Questions and Answers on a Minibinder for a Cytidyltransferase-like Domain

The target, a cytidyltransferase-like domain-containing protein from the Patescibacteria group, has this sequence: MRFTTEKIKTPDELARIVRALQAEGLTIVHCHGVFDLVHLGHVNYFEEAKKRGDFVYVGVIADAYVRKGPGRPWFSEIQRLTWVAALESVDYVVLNEEEGPWSLMRTIRPNLYTKGEDHLPMLADPSHGIHEDIRVMESIGGRVIFTPSLLIHSSDLFRSLGLERDR
The starting binder, a 79-residue minibinder, has this sequence: DREFERILDELERVAERLPSKDLQRAYLALVALLRQDPSSVKSLEALREAVKQLKMDARALREFERDRDRDRDRDRDRD

Predicted complex (target, then binder):
């Protein structure tokens, strides 16, 4: 428990940590989301991010900025921070208290920002926030990358082979 | 509340048997937090959905491991 809370940082604390790690030549990856109910897809997302860099931090969207509809989020921002911080692939967590990840990006200045490959179709919508993600990351000398989803591919392969598990 | 405690006990039992250590750590951390502050639970529905999702993840992991084992056995037989 104490180690989990030691992963929770303010944006300024994390910026100092990231700067020190980058001075050693290490690559820092920013993952982002609500994470209202952590599942295997989220674990895969963080594991894929960890393959791309040396340290992963996760921006968790604060309660005030969650747009998931009535009764959501089911879990408070503190619960969601604690939950994500318990994962082995996650080195730090930080609360995102603004609309979009862009203030965190400018403050912390990660090398990479990760999105799941399921977000690629959003590039076709010029009004989508993913374009601001790309612009902000490029402005700080970093870039946005897209990571594959292992669980989706496994389920599709399993069904295509006719091996049903829901009997 | 007795229903609250029963759901937490079930969530803990499912989490302890997960093949994924990361998911196990995450859900056990959530259980610990909720036991320390039960008033932080917004609804019993959230807890029931957590148990349901965790059981689905456990099934997917077991199916993935079984398929990998079968593929490995098939390759060994070819050699």
């Amino acid at each position: 428990m104490r180690f989990t809370t030691e992963k929770i940082k303010t944006p300024d604390e994390l910026a100092r940590i990231v700067r020190a790690l980058q001075a050693e030549g290490l690559t820092i990856v920013h993952c982002h989301g609500v994470f209202d109910l952590v599942h295997l897809g989220h674990v895969n997302y963080f594991e894929e991010a960890k393959k791309r860099g040396d340290f992963v931090y996760v921006g968790v969207i604060a309660d005030a900025y969650v747009r998931k509809g009535p009764g959501r989020p089911w879990f408070s921002e503190i619960q969601r921070l604690t939950w994500v911080a318990a994962l082995e692939s996650v080195d730090y967590v930080v609360l995102n208290e603004e609309e979009g990840p862009w203030s965190l990006m400018r403050t912390i200045r990660p090398n990479l920002y990760t999105k799941g490959e399921d977000h690629l179709p959003m590039l076709a919508d010029p009004s989508h926030g993913i374009h601001e993600d790309i612009r902000v990351m490029e402005s700080i000398g970093g870039r946005v990358i897209f990571t594959p989803s292992l669980l989706i591919h496994s389920s599709d392969l399993f069904r295509s082979l006719g091996l049903e598990r829901d009997r | 509340d007795r229903e609250f405690e029963r759901i937490l006990d079930e969530l803990e039992r499912v989490a302890e048997r997960l093949p994924s250590k990361d998911l196990q750590r995450a859900y056990l951390a959530l259980v610990a937090l909720l036991r320390q502050d039960p008033s932080s639970v917004k609804s019993l529905e959230a807890l029931r959905e957590a148990v349901k999702q965790l059981k689905m993840d456990a099934r997917a992991l077991r199916e993935f491991e079984r398929d990998r084992d079968r593929d490995r056995d098939r390759d060994r037989d070819r050699d």

Where does the binder sit? It lays its second and third helices against a largely greasy patch of the target. The target's Leu37, Val38, His39, Leu40 and Val43 line one part, its Trp74, Phe75, Gln79, Thr82 and Trp83 another, and its Glu47 and Glu88 add negative charge. From the binder's helix 2, Leu23, Ala26, Tyr27, Leu30 and Leu33 face this surface, while Arg25 forms a salt bridge with target Glu88. From helix 3 come Ala46, Glu49, Gln53, Asp57 and Leu61, and the loop between the helices adds Ser40 and Lys42.

Every structure and every effect on binding described here is computed, not measured. Each variant changes the baseline, meaning the best design so far, at two positions.

1. Do the replacements Q36N and A50P hurt the binder's binding? Yes, they are predicted to hurt it, and the baseline stays as it was. Binder residue 36 has no steady target contact with either side chain. Ala50, in helix 3, only grazes target Leu37; Pro50 rests on Leu37 and Phe75, but the whole pose shifts and the binder's Ala46 loses Phe75. A likely reason is that proline fits poorly inside a helix, so the new contacts come at a structural cost.

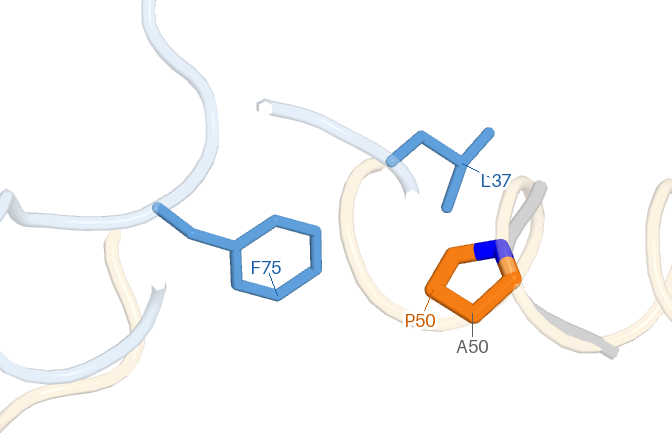
Close-up of A50P, with the old side chain gray, the new one orange and target residues Leu37 and Phe75 blue. These views use one predicted model apiece and draw its polar contacts as dashes; the text goes by what most predictions agree on, which may be fewer bonds.

2. Are the replacements A26E and E49D likely to be harmful to binding? Yes, likely very harmful by the model's ranking, so neither is kept. Ala26, in helix 2, rests on target Trp83 and Leu87, and its backbone hydrogen-bonds to Trp83. Glu49, in helix 3, lies against Trp74. With both changed, the model no longer settles on a trustworthy placement, so no new contacts can be read. Glu26 probably suits the site badly, being larger than alanine and negatively charged in the neighborhood of target Glu88.

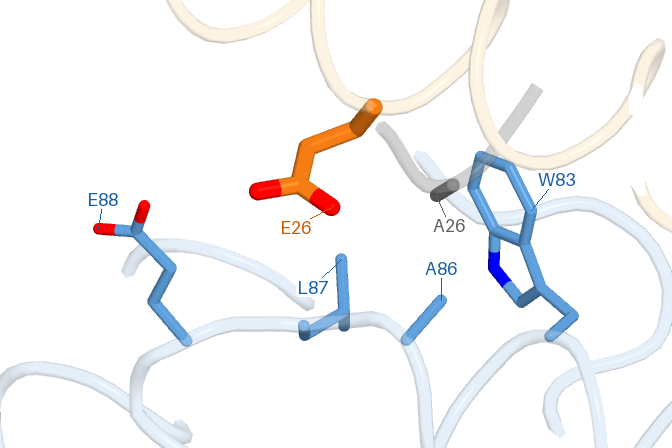
Close-up of A26E, with target residues Trp83, Ala86, Leu87 and Glu88.

3. Sort E49D with R59E into one of three bins: stronger binder, weaker binder, or no change. Weaker binder, by prediction, and the baseline stands. Asp49 still lies against target Trp74, as Glu49 does, and residue 59 has no steady target contact before or after. The one recorded loss is nearby, where the binder's Ala46 no longer meets Phe75. These contacts explain the result only in part, and they don't show which replacement matters more.

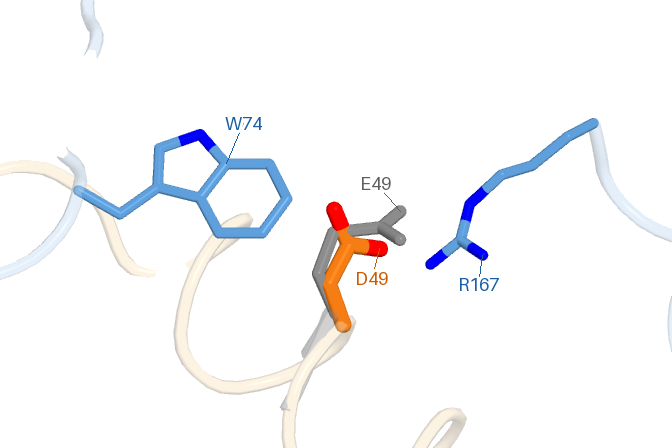
Close-up of E49D, with the old binder laid onto the new pose and target residues Trp74 and Arg167.

4. Is the pair A50F and Q53E likely to make the binder stickier toward the target? No, it is predicted to be far less sticky, and the baseline is unchanged. Both positions are in helix 3. Ala50 has only a light touch on target Leu37, while Gln53 rests on Leu37 and His39. The changed design gets no reliable pose. One plausible reason is size: phenylalanine is much bulkier than the alanine it replaces, at a point already close to the target. The effect of Glu53 can't be separated from it.

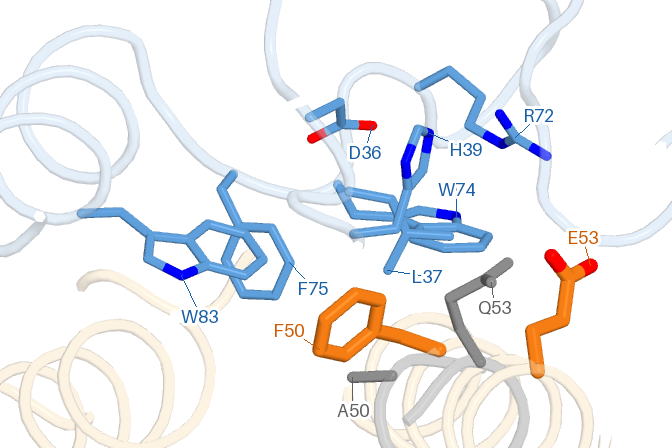
Close-up of A50F and Q53E, with target residues Asp36, Leu37, His39, Arg72, Trp74, Phe75 and Trp83.

5. Do the replacements Y27K and L30R hurt the binder's binding? Yes, the prediction is a large loss, and both are dropped. In helix 2, Tyr27 hydrogen-bonds to the backbone of target Val38 and lies on Trp83, while Leu30 nestles against Phe75 and Trp83. Once both carry positive charge, no dependable pose emerges. The likely trouble is that charged side chains are being asked to replace greasy contact with aromatic residues.

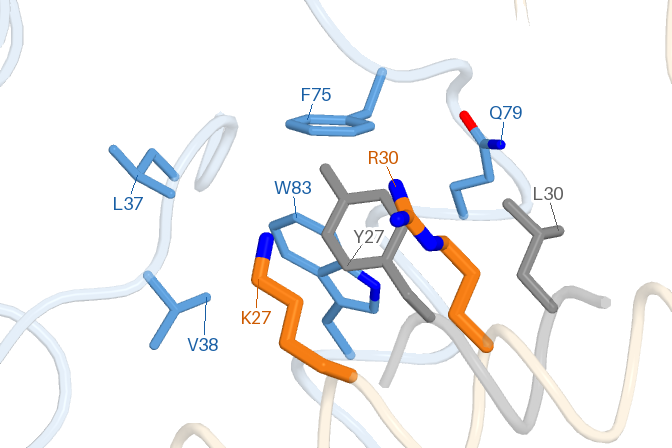
Close-up of L30R and Y27K, with target residues Leu37, Val38, Phe75, Gln79 and Trp83.

6. Are the replacements Y27I and Q36K likely to be harmful to binding? Yes, likely harmful according to the model, so the baseline remains. Residue 36 again has no steady partner on the target. Ile27 keeps only a faint touch on target Val38, giving up both the hydrogen bond to its backbone and the contact with Trp83. The pose shifts, and the binder's Leu47 gains Phe75. Isoleucine has no polar group to replace the tyrosine's hydrogen bond, which probably contributes to the loss.

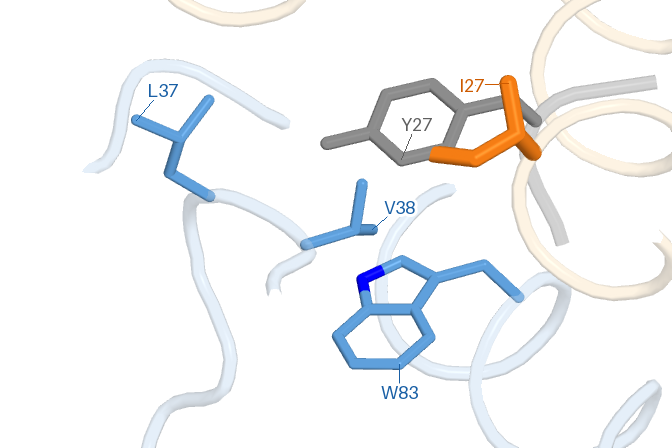
Close-up of Y27I, with target residues Leu37, Val38 and Trp83.

7. Sort R25Y with D67W into one of three bins: stronger binder, weaker binder, or no change. Weaker binder, the model predicts, and neither is carried forward. Arg25, in helix 2, pairs its positive charge with target Glu88. Tyr25 can't form that salt bridge and lies on target Met1 instead. Residue 67, far along helix 3, has no steady contact either way. The lost charge pairing is the likeliest visible reason.

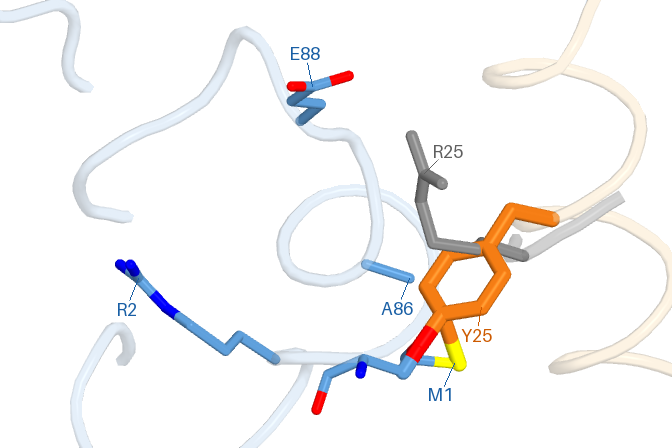
Close-up of R25Y, with target residues Met1, Arg2, Ala86 and Glu88.

8. Is the pair E49R and D67I likely to make the binder stickier toward the target? Yes, it is predicted to be stickier, and both replacements join the baseline. Arg49 keeps the contact with target Trp74, and Ile67 still has no steady partner. The gains appear elsewhere: the binder's Arg25 hydrogen-bonds to the backbone of Ala86, Glu63 reaches Leu157 and Phe64 reaches Phe158. Why these two changes bring those gains isn't clear from the contacts, and the credit can't be divided.

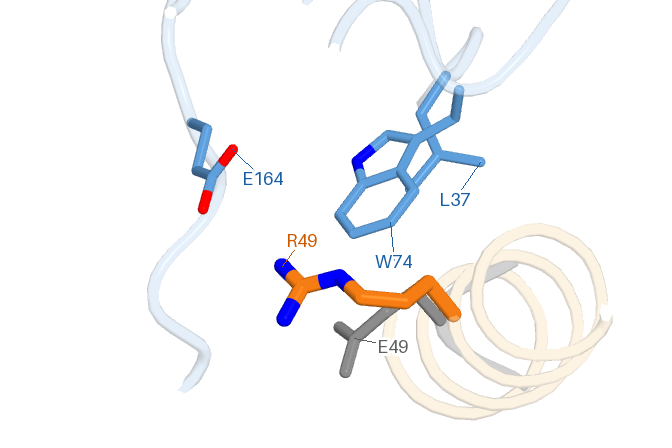
Close-up of E49R, with target residues Leu37, Trp74 and Glu164.

9. Do the replacements S20L and L30F hurt the binder's binding? No, they are predicted to help, and both are carried forward. Leu20, in the loop before helix 2, lightly touches target Leu40 and Val43, where Ser20 had no steady contact. Phe30 meets the same Phe75, Gln79 and Trp83 as Leu30 did. Two contacts slip away, Arg25 with the backbone of Ala86 and Phe64 with Phe158. A larger aromatic side chain among aromatic neighbors may account for part of the gain.

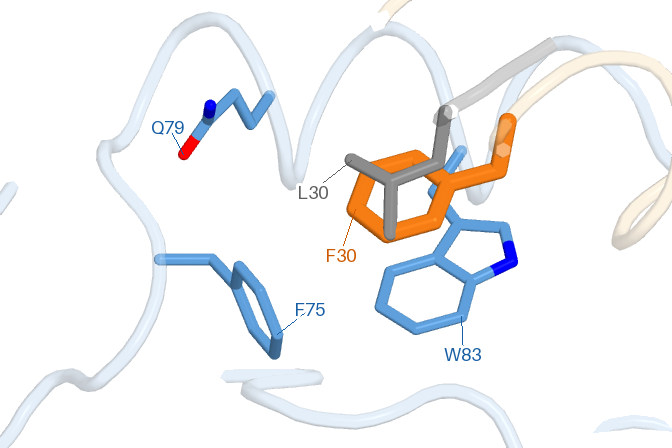
Close-up of L30F, with target residues Phe75, Gln79 and Trp83.

10. Are the replacements L23Y and Y27T likely to be harmful to binding? No, they are likely beneficial in the model's judgment, and both enter the baseline. Leu23 rests on target His39 and Val43. Tyr23 covers Val38, His39, Leu40 and Val43, and also hydrogen-bonds to the backbone of Val38. Tyr27 had made that same bond; Thr27 merely brushes Trp83. It seems Tyr23 takes over the lost bond while adding greasy contact, though the two changes are tested only together.

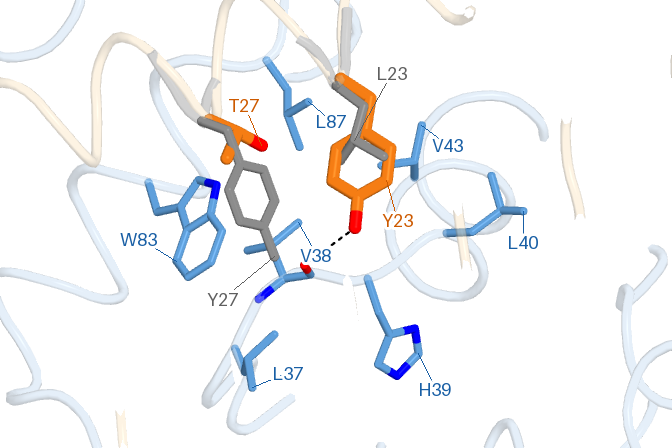
Close-up of L23Y and Y27T, with target residues Leu37, Val38, His39, Leu40, Val43, Trp83 and Leu87.

11. Sort S40Y with L61V into one of three bins: stronger binder, weaker binder, or no change. Weaker binder, as predicted, and the baseline is kept. In the loop, Ser40 bonds to target Gln79 through both backbone and side chain; Tyr40 keeps the backbone bond and lies on Gln79. In helix 3, Leu61 rests on Leu40, but Val61 has no steady contact. The binder's Leu20 gains Leu40, while Phe64 loses Leu150. Valine's smaller size probably explains the gap at position 61.

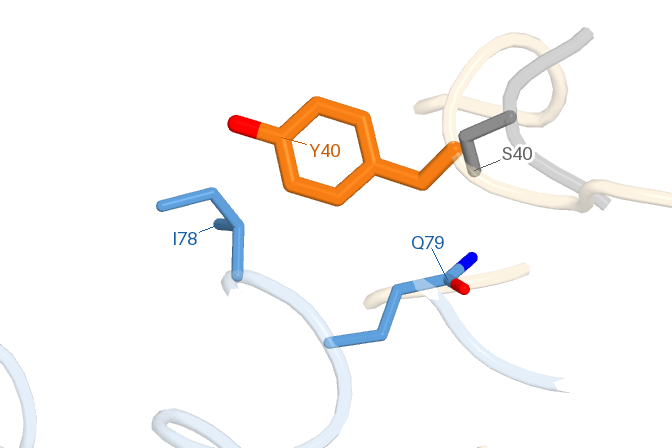
Close-up of S40Y, with target residues Ile78 and Gln79.

12. Is the pair T27I and Q53M likely to make the binder stickier toward the target? No, the model expects it to be far less sticky, and the baseline stands. Ile27 gains target Val38 in place of a light touch on Trp83. Met53 keeps His39 and swaps Leu37 for Phe158 and Leu163, while the binder's Met56 gains Leu161. Against that, Tyr23 loses its hydrogen bond to the backbone of Val38, and Arg25 loses its salt bridge with Glu88. The extra greasy contact apparently doesn't repay those polar losses.

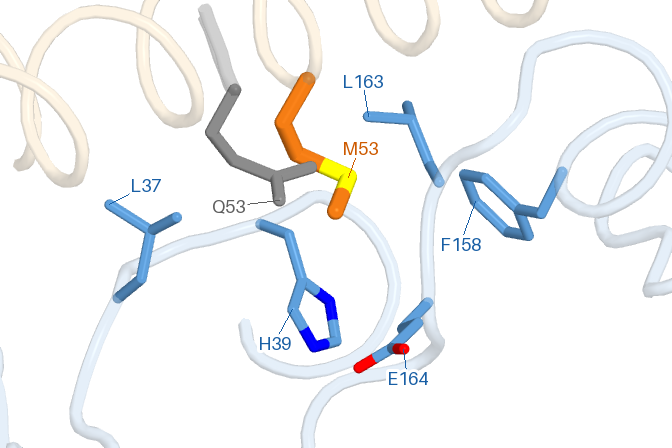
Close-up of Q53M, with target residues Leu37, His39, Phe158, Leu163 and Glu164.

13. Do the replacements E5L and A60I hurt the binder's binding? No, predicted binding is essentially unchanged, and the baseline is not replaced. Residue 5, in helix 1, has no steady target contact in either form. In helix 3, Ala60 lightly touches target Leu40 and Leu157; Ile60 rests more fully on Leu40 and Phe158, and the binder's Glu63 gains Leu161. The contacts don't say why this added greasy surface brings no advantage.

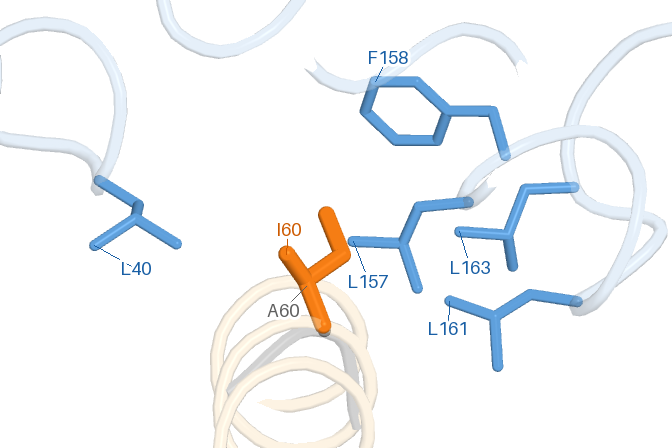
Close-up of A60I, with target residues Leu40, Leu157, Phe158, Leu161 and Leu163.

14. Are the replacements D22S and L33F likely to be harmful to binding? No, likely neutral by prediction, so the baseline stays. Asp22, at the start of helix 2, hydrogen-bonds to the backbone of target Glu88 and touches Leu87, yet its negative charge sits near Glu47 and Glu88. Ser22 removes that clash of charge and bonds to Glu47, but loses Leu87 and the backbone bond. Phe33 adds Gln79 to Leu33's contact with Thr82. Gains and losses may simply cancel.

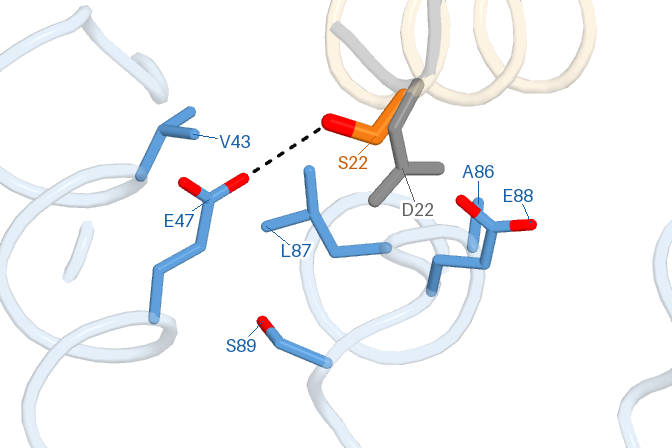
Close-up of D22S, with target residues Val43, Glu47, Ala86, Leu87, Glu88 and Ser89.

15. Sort Y23R with A46P into one of three bins: stronger binder, weaker binder, or no change. Weaker binder, and by a wide predicted margin; neither is kept. Arg23 still hydrogen-bonds to the backbone of target Val38, but of Tyr23's four packing partners only His39 remains. Pro46 holds on to Trp74 and Phe75, while the binder's Lys42 loses its bond to the backbone of Pro73 and Ala50 loses Leu37. Replacing an aromatic side chain with a charged one in a greasy spot is a probable cause, with proline in helix 3 a possible second.

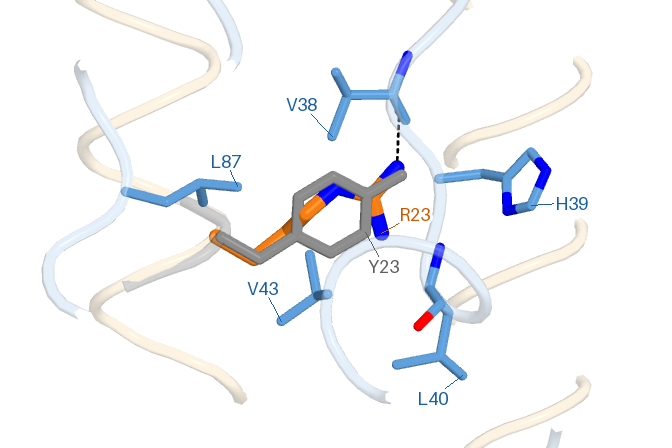
Close-up of Y23R, with target residues Val38, His39, Leu40, Val43 and Leu87.

16. Is the pair A60I and F64L likely to make the binder stickier toward the target? No, stickiness is predicted to be unchanged, and the baseline holds. Ile60 rests on target Leu40, Leu157 and Leu161. Leu64 keeps Phe64's contacts with Leu150 and Leu157 but loses Ser154. Elsewhere, the binder's Glu63 bonds to Ser160 and Ile67 reaches Asp156, while Tyr23 loses Val38. Greasy side chains replace one another here, which may be why little changes.

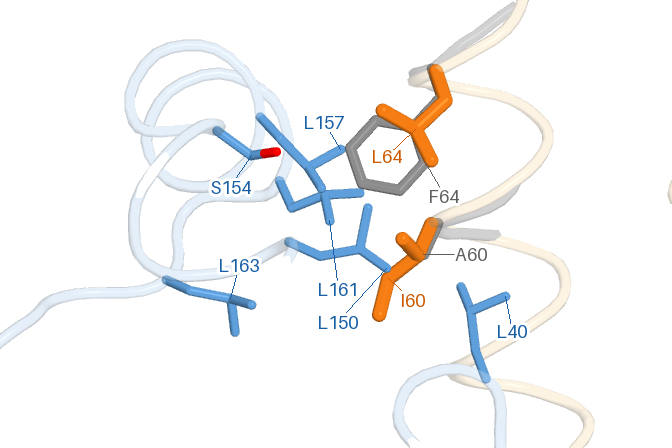
Close-up of F64L and A60I, with target residues Leu40, Leu150, Ser154, Leu157, Leu161 and Leu163.

Which design comes out best? It is the baseline set by L23Y and Y27T, which also carries E49R, D67I, S20L and L30F. It is predicted to bind far better than the starting design, with a confidently modelled interface. Its sequence is: DREFERILDELERVAERLPLKDYQRATLAFVALLRQDPSSVKSLEALRRAVKQLKMDARALREFERIRDRDRDRDRDRD

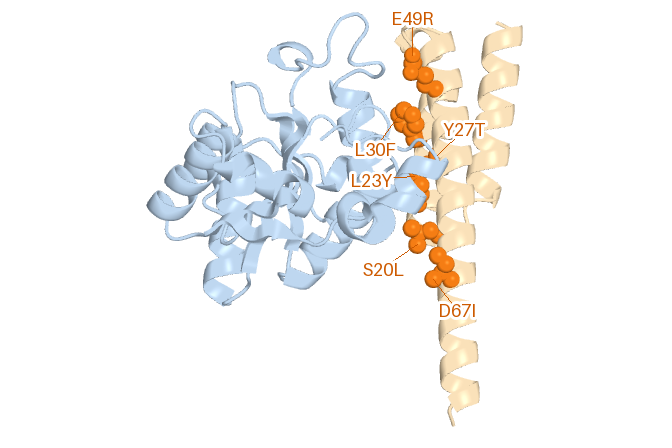
The whole final complex, target pale blue and binder pale orange, with the side chains that differ from the start as orange spheres.

What does this target want from a binder? Because replacements always came in pairs, each lesson is a leaning of the predictions rather than a proven single effect.

On helix 2, they favor tyrosine at 23, which combines aromatic surface with a hydrogen bond to target Val38, and a greasy side chain at 30, with phenylalanine in the best design. Arginine at either position appears only in much weaker pairs. Position 27 can be threonine when Tyr23 is present, while isoleucine there falls in two losing pairs. Arg25 is worth keeping opposite target Glu88, and Ala26 is best left small and uncharged. Position 22 seems to accept aspartate or serine, and 33 leucine or phenylalanine.

On helix 3, arginine at 49 sits in a winning pair and aspartate in two losing ones. Positions 46 and 50 are best kept as alanine: proline at either, or phenylalanine at 50, comes with a loss. Gln53 is favored over glutamate or methionine, and Leu61 over valine. Positions 60 and 64 tolerate exchanges among greasy side chains without clear benefit. In the loop, Ser40 is the safer choice for meeting target Gln79.

Above all, the predictions favor greasy and aromatic side chains against the target's greasy patch, a positive charge facing Glu88, and an undisturbed helix 3. What they warn against is charge buried among aromatics, and new greasy contact bought by giving up well-placed polar bonds.